# Designing a minibinder against a CheW-like protein

Our target was a CheW-like domain-containing protein from Thermodesulfobacterium.

Target sequence: MKRIGSLQNFITVLPSNEKFLVLIDYPQLIDLEKLLKVKLGVTHEKKKRPAILWKEAEESKEFFYLVFLTASKKTSVSVDLDFCPNKNSLCKKFWFYRNSYVFQTLDQKLLAVKIKDVALISKIIYCGFCEDLDHLNKMNFIEI

Starting binder: NRLDREFDRLKIKIEKLMEQKRAVEAQEPSKETEKELARLKKKIRKLVDKAADVYEKIQEANQ

Every structure and outcome you will meet here came from a model's prediction, and none from an experiment.

## 1. K11A, V48M, A52Q and E56F

The first design combined K11A, V48M, A52Q and E56F, and scored far below the starting binder, which remained our working design. Originally, Lys11 on the binder's first helix lay against target Val13. On its second helix, Val48 met target Tyr126 and Phe129, Ala52 met target Phe10 and Tyr126, and Glu56 had no lasting partner. Afterwards, the binder could not be placed reliably. Longer side chains may have crowded those aromatic rings.

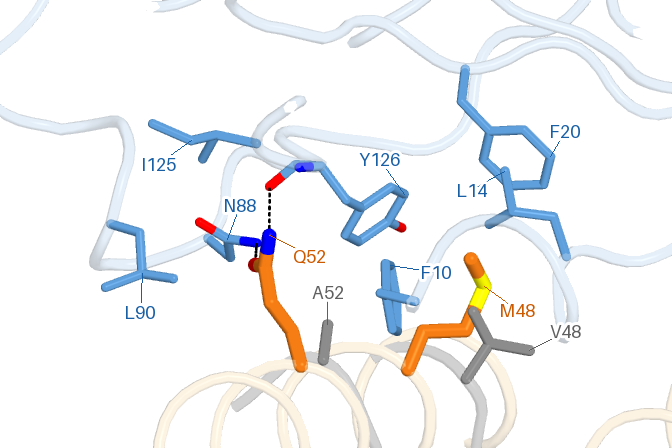
V48M and A52Q near target Phe10 and Tyr126, with old side chains in gray, new ones in orange and target residues in blue. These views use one predicted model apiece and draw its polar contacts as dashes; only those that persist from model to model count as bonds in the text.

## 2. D4M and Y55K

With D4M and Y55K, the modelled interaction got weaker. Binder position 4 only grazed the target, before and after. Binder Tyr55, however, had covered target Gly5, Ser6, Leu7 and Phe10 and hydrogen-bonded to the Leu7 backbone. Lysine kept only the packing against Leu7 and Phe10, so losing the broad ring and its bond was the likelier cost.

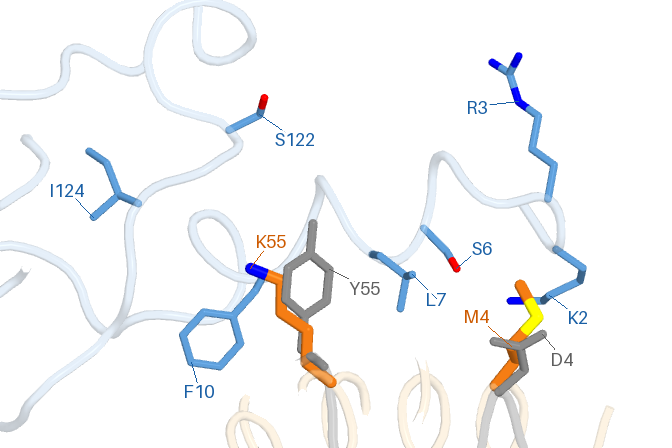
Y55K and D4M, with target Ser6, Leu7 and Phe10.

## 3. M18K and V48M

Next came M18K and V48M, and this design was predicted to bind far more weakly. Binder Met18 had rested on target Pro15, and binder Val48 on target Tyr126 and Phe129. No dependable pose emerged, so the trouble could have been the new charge, the longer side chain at 48, or both.

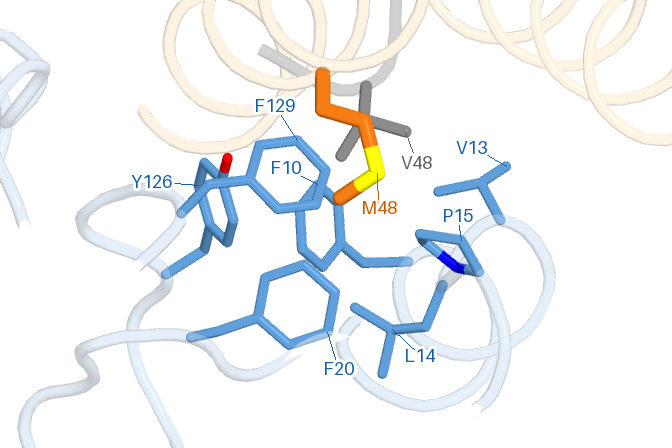
V48M among target Phe10, Tyr126 and Phe129.

## 4. D8L and K41F

The pair D8L and K41F scored below the working design. Binder Asp8 had no regular contact, whereas binder Lys41 lay against target Glu18 and formed a salt bridge with target Glu131. The new arrangement was uncertain, but phenylalanine cannot pair with a carboxylate and probably suited this acidic patch poorly.

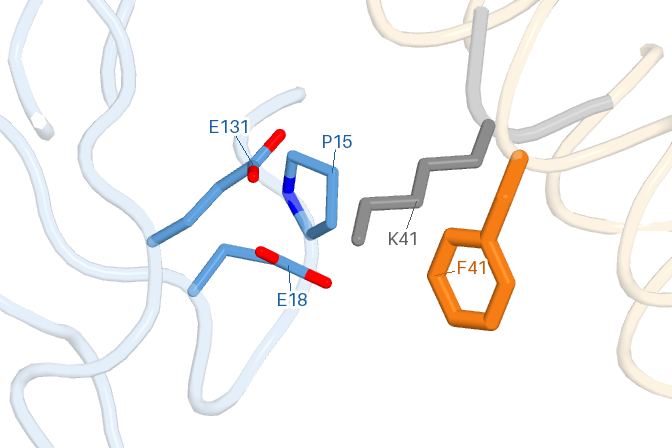
K41F beside target Pro15, Glu18 and Glu131.

## 5. D4M, K41A, I44W and R45N

Together, D4M, K41A, I44W and R45N made the modelled interaction far weaker. Binder Arg45 had formed salt bridges with target Glu18 and Glu131, so replacing it along with Lys41 removed both positive partners of that patch. Meanwhile, a bulky tryptophan arrived where binder Ile44 had met target Pro15. Either change seemed more consequential than the peripheral D4M, though there was no trustworthy pose to check.

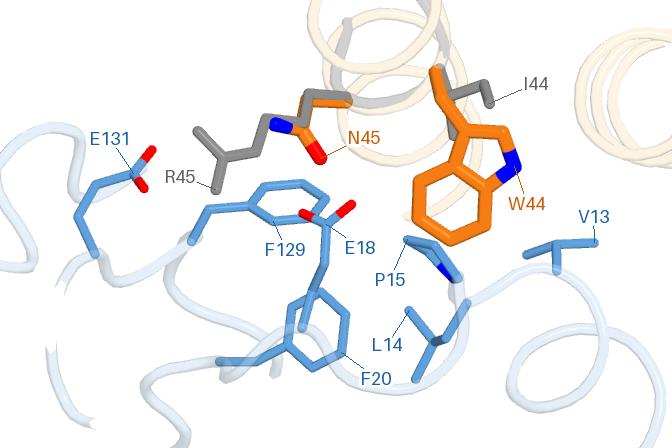
R45N and I44W laid onto the earlier design's pose, near target Pro15, Glu18 and Glu131.

## 6. D8W, R45M, V48L and Y55S

A design carrying D8W, R45M, V48L and Y55S scored far below the working design. Binder Asp8 had no steady partner to lose, but Arg45, Val48 and Tyr55 had spanned the site from the target's acidic patch to its Phe10. Losing a charge and a ring while enlarging the residue between them may explain why the binder found no clear position.

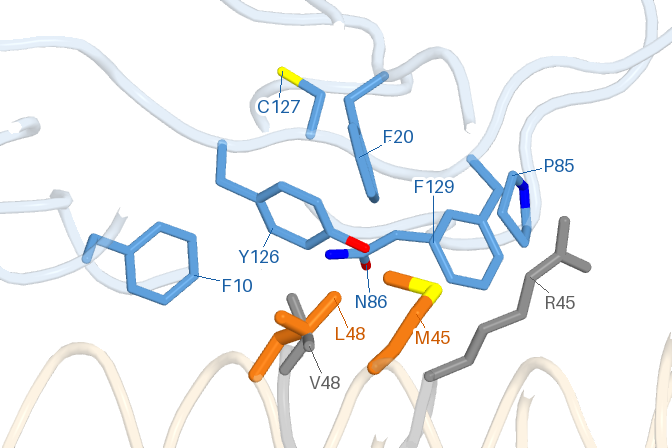
V48L and R45M, with target Phe10, Tyr126 and Phe129.

## 7. K11E and A51W

What about K11E with A51W? Predicted binding was far weaker. The first replacement reversed the charge beside target Val13, and the second put the largest side chain where alanine had just brushed target Phe10. Tryptophan may have needed more room than there was, but the complex was too uncertain to show that.

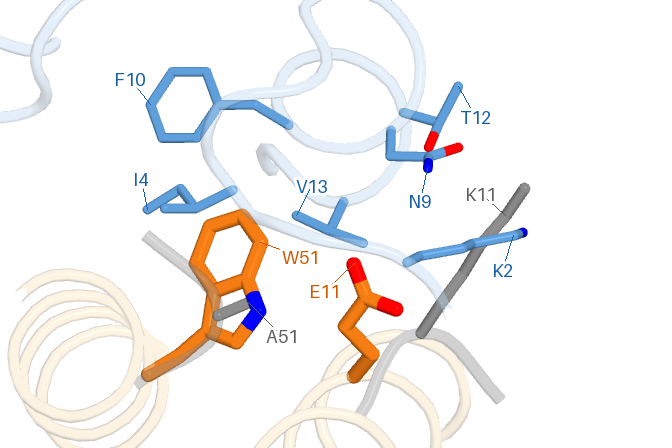
K11E and A51W near target Asn9, Phe10 and Val13.

## 8. R45N and Y55T

After R45N and Y55T, the modelled interaction weakened. Neutral asparagine could not reproduce arginine's salt bridges to target Glu18 and Glu131, and threonine offered much less surface than tyrosine to the target stretch from Gly5 to Phe10. Both were plausible costs, although the new contacts could not be assigned.

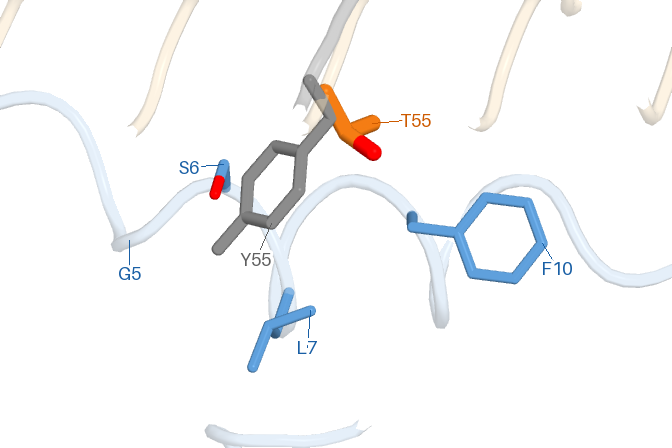
Y55T beside target Gly5, Ser6, Leu7 and Phe10.

## 9. M18I and R45M

The design with M18I and R45M was predicted to bind more weakly. Isoleucine preserved the hydrophobic character of the position facing target Pro15. Methionine at 45 might have leaned on target Phe129 as arginine had, but it lacked the charge. With no reliable pose, I could only infer that the salt bridges mattered.

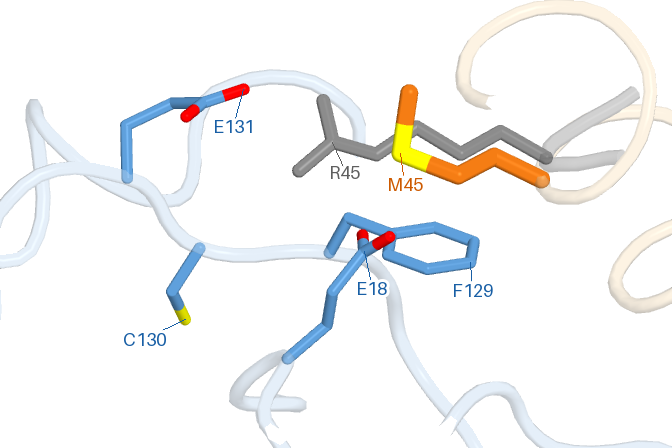
R45M superimposed on the earlier design's pose, with target Glu18, Phe129 and Glu131.

## 10. K11A and V48M

K11A and V48M returned as a pair and scored far below the working design, still our starting binder. Shortening the residue against target Val13 and lengthening the one against target Tyr126 and Phe129 left the pose undetermined. So half of the first design's replacements sufficed for a large drop. V48M was the common thread with design 3, though it was never tested alone.

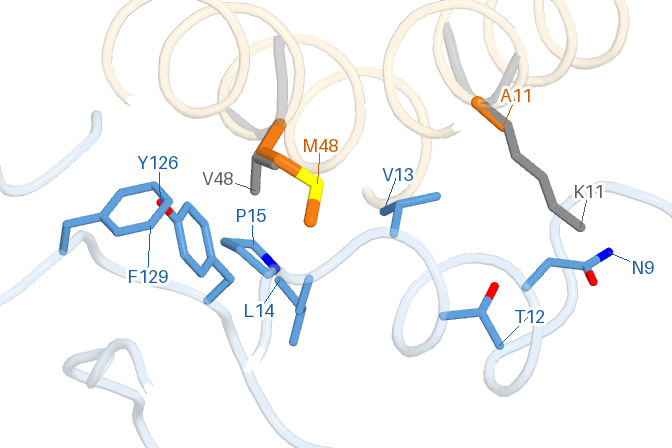
V48M and K11A laid onto the earlier design's pose, near target Val13, Tyr126 and Phe129.

## 11. M18K and E56D

With M18K and E56D, the modelled interaction got stronger, and both replacements entered the working design. Where methionine had rested on target Pro15, binder Lys18 hydrogen-bonded to the backbone of target Thr12, Val13 and Leu14. Backbone carbonyls make good partners for a lysine's amino group, and the nearby positive charge of target Lys55 was apparently tolerated. Binder Asp56 also gained a hydrogen bond to target Asn88, where glutamate had held no contact, so either replacement could have helped.

Recall that M18K also appeared in design 3. Its success here shifted suspicion there towards V48M.

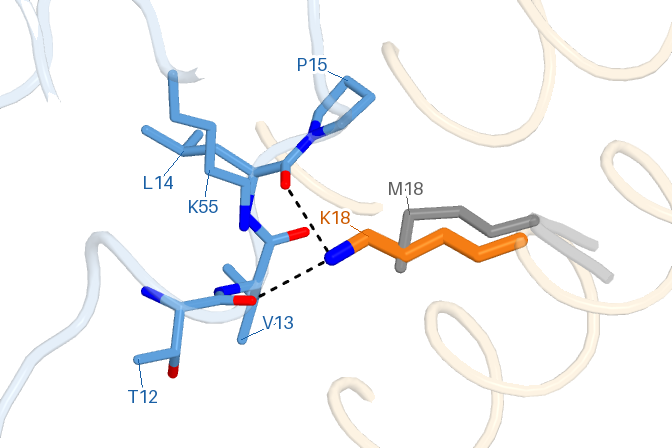
M18K with target Thr12, Val13, Leu14, Pro15 and Lys55.

## 12. F7I and D56Y

F7I and D56Y scored below the new working design. Binder Phe7 had been lying against target Leu7 and Phe10, and isoleucine held on to neither. Tyrosine at 56 traded the hydrogen bond to target Asn88 for contact with target Leu90. Binder Ala51 and Tyr55 picked up packing against target Phe10 and Ser6, respectively, but this was seemingly too little compensation.

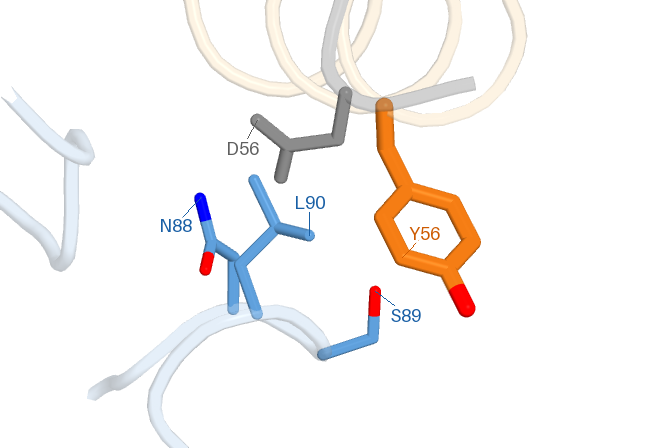
D56Y beside target Asn88, Ser89 and Leu90.

## 13. N1S, F7Y, K41N and Y55N

Combining N1S, F7Y, K41N and Y55N gave weaker predicted binding. Binder position 1 stayed out of the interface. Binder Tyr7 added hydrogen bonds to the backbone of target Asn9 and Phe10, and binder Lys21 gained a salt bridge with target Glu18. But the short asparagines at 41 and 55 only skimmed the target, where their predecessors had packed against its Glu18 and Phe10. Those losses probably outweighed the gains.

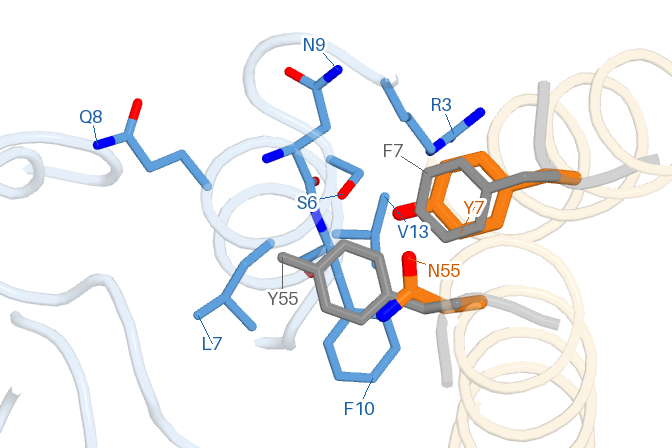
F7Y and Y55N near target Ser6, Asn9 and Phe10.

## 14. F7D, K31P, A51V and Y55H

Then came F7D, K31P, A51V and Y55H, which scored above the working design and were all carried forward. Binder Asp7 gave up phenylalanine's contacts, and position 31 had no steady contact in either form. Binder Val51 now pressed against target Phe10, which alanine had hardly reached, while His55 met target Ile4 and Asn9 as well as Phe10.

The pose also shifted. Binder Lys11 gained a hydrogen bond to the target Asn9 backbone, Ala52 reached target Lys2, and Val48 exchanged target Tyr126 for Val13. Binder Asp56 left target Asn88 and engaged target Lys2 and Arg3. A closer fit around the target's N-terminal segment may explain the gain, but no single replacement could take the credit.

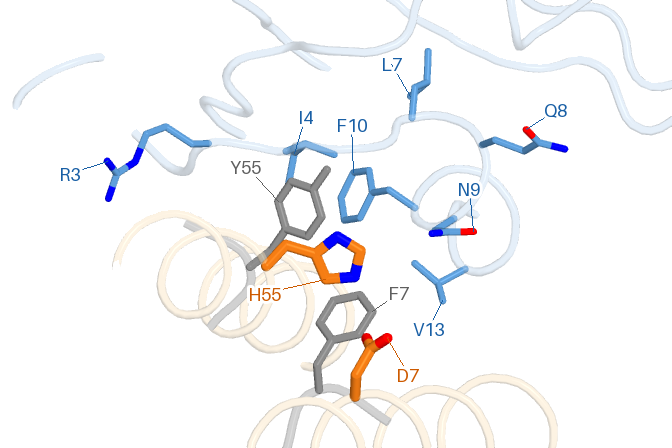
Y55H and F7D, with target Ile4, Leu7, Asn9 and Phe10.

## 15. K18E, I44T, R45K and H55N

The modelled interaction became far weaker with K18E, I44T, R45K and H55N. Glutamate could not donate the hydrogen bonds that binder Lys18 had made to the target backbone. Threonine offered less hydrophobic surface to target Pro15, and asparagine removed the ring beside target Phe10. Lysine kept the charge at 45 without arginine's flat, forked tip. The pose was unresolved, leaving all four under suspicion.

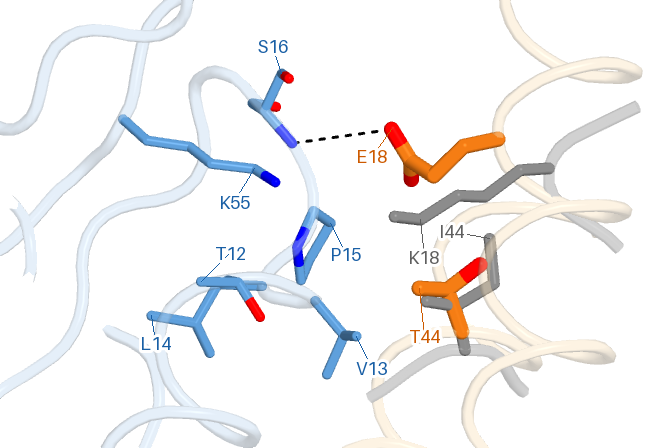
K18E and I44T near target Thr12, Val13, Leu14 and Pro15.

## 16. K11R, K41R, A52E and E60T

With K11R, K41R, A52E and E60T, the design was predicted to bind far more weakly. Both arginines preserved positive charge. Glutamate, though, brought bulk and charge where binder Ala52 had nestled against target Lys2, Phe10 and Tyr126, and threonine could not maintain binder Glu60's salt bridge to target Arg3. These last two looked the likelier causes, but no credible pose was available to confirm it.

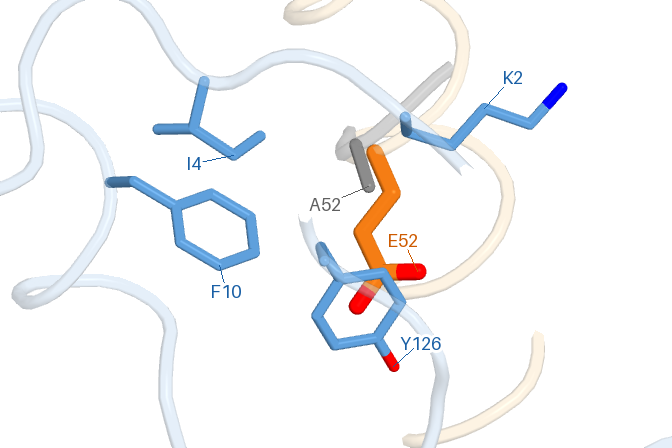
A52E placed on the earlier design's pose, among target Lys2, Ile4, Phe10 and Tyr126.

## 17. K11R, A52L, H55Y and D56I

The set K11R, A52L, H55Y and D56I scored far below the working design. Binder Arg11 retained lysine's contacts, and Leu52 kept alanine's while adding target Ile4. Tyr55 held target Phe10 but lost Ile4 and Asn9. Ile56 still touched target Lys2, yet aspartate's salt bridge and hydrogen bonds with target Arg3 were gone.

Elsewhere, binder Val48, Asp53 and Gln59 lost some packing, while binder Lys41 and Asp49 gained salt bridges to target Glu131 and Lys2, respectively. My reading was that these new bridges could not make up for a loosened hold around Arg3.

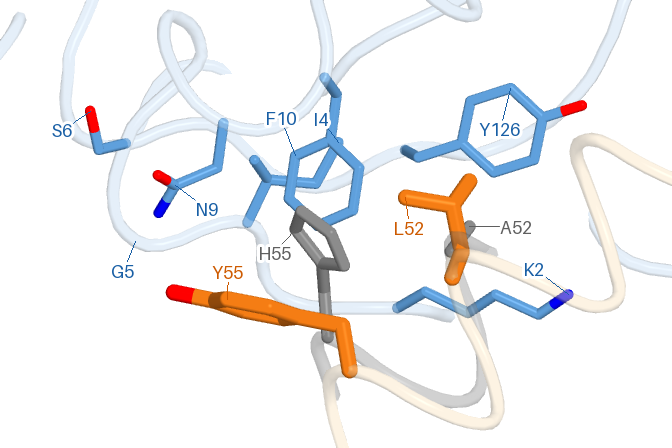
A52L and H55Y, with target Lys2, Ile4, Asn9, Phe10 and Tyr126.

## 18. K11A, A52Q, D53E and H55Y

K11A, A52Q, D53E and H55Y left the modelled interaction far weaker. Alanine removed the lysine side chain that had reached target Asn9 and Val13. The other three replacements enlarged residues already fitted against target Lys2 or Phe10, including binder Asp53, a salt-bridge partner of Lys2. Crowding was plausible, but the binder's position remained unclear.

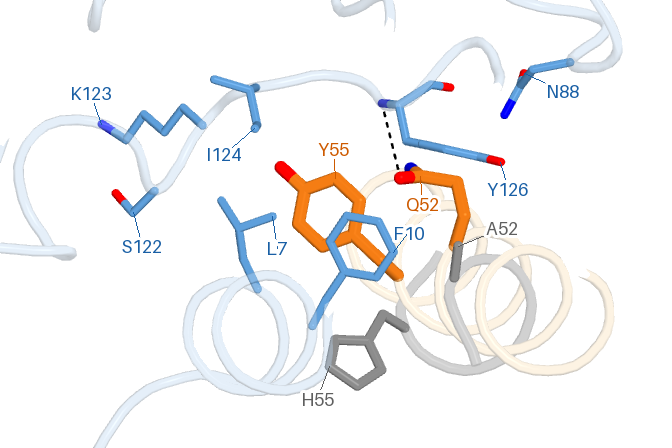
A52Q and H55Y near target Leu7, Phe10 and Tyr126.

## What the predictions favored

Design 14 was the best overall. It carried F7D, M18K, K31P, A51V, Y55H and E56D, scored far above the start, and had a confidently predicted interface.

Final binder: NRLDREDDRLKIKIEKLKEQKRAVEAQEPSPETEKELARLKKKIRKLVDKVADVHDKIQEANQ

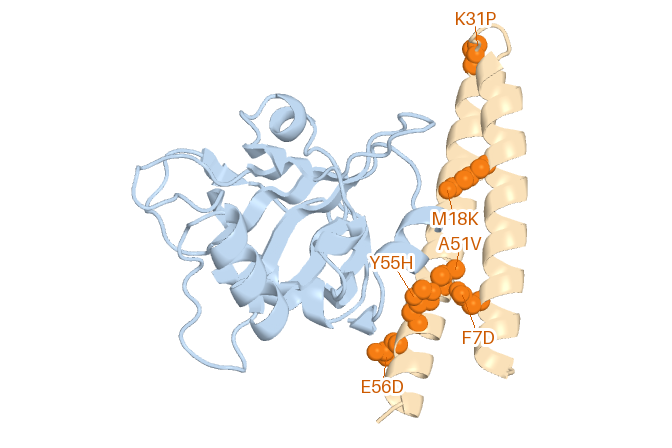
The whole final complex, with the target in pale blue, the binder in pale orange and side chains that differ from the start as orange spheres.

So what did this target want? Since replacements always came in groups, take these as inferences. At the center, the predictions favored compact hydrophobic residues: binder Val48, Val51 and Ala52 against the surface formed by target Phe10, Tyr126 and Phe129. Around them, binder Ile14 and Ile44 covered target Val13 and Pro15, Asp49 hydrogen-bonded to target Tyr126, and the His55 ring lay against target Ile4, Asn9 and Phe10.

At the edges, they favored matched polar partners. Binder Lys11 and Lys18 supplied hydrogen bonds to the target backbone. Positive Lys41 and Arg45 faced the target's Glu18 and Glu131 patch, while acidic Asp53, Asp56 and Glu60 engaged its Lys2 and Arg3.

The predictions disfavored every design that enlarged binder position 48 or 52, replaced Lys11, removed the charge at 41 or 45, took the ring from 55, or put a large hydrophobic residue at 56. They pointed to a binder with small side chains over the aromatic center and complementary charges at both ends.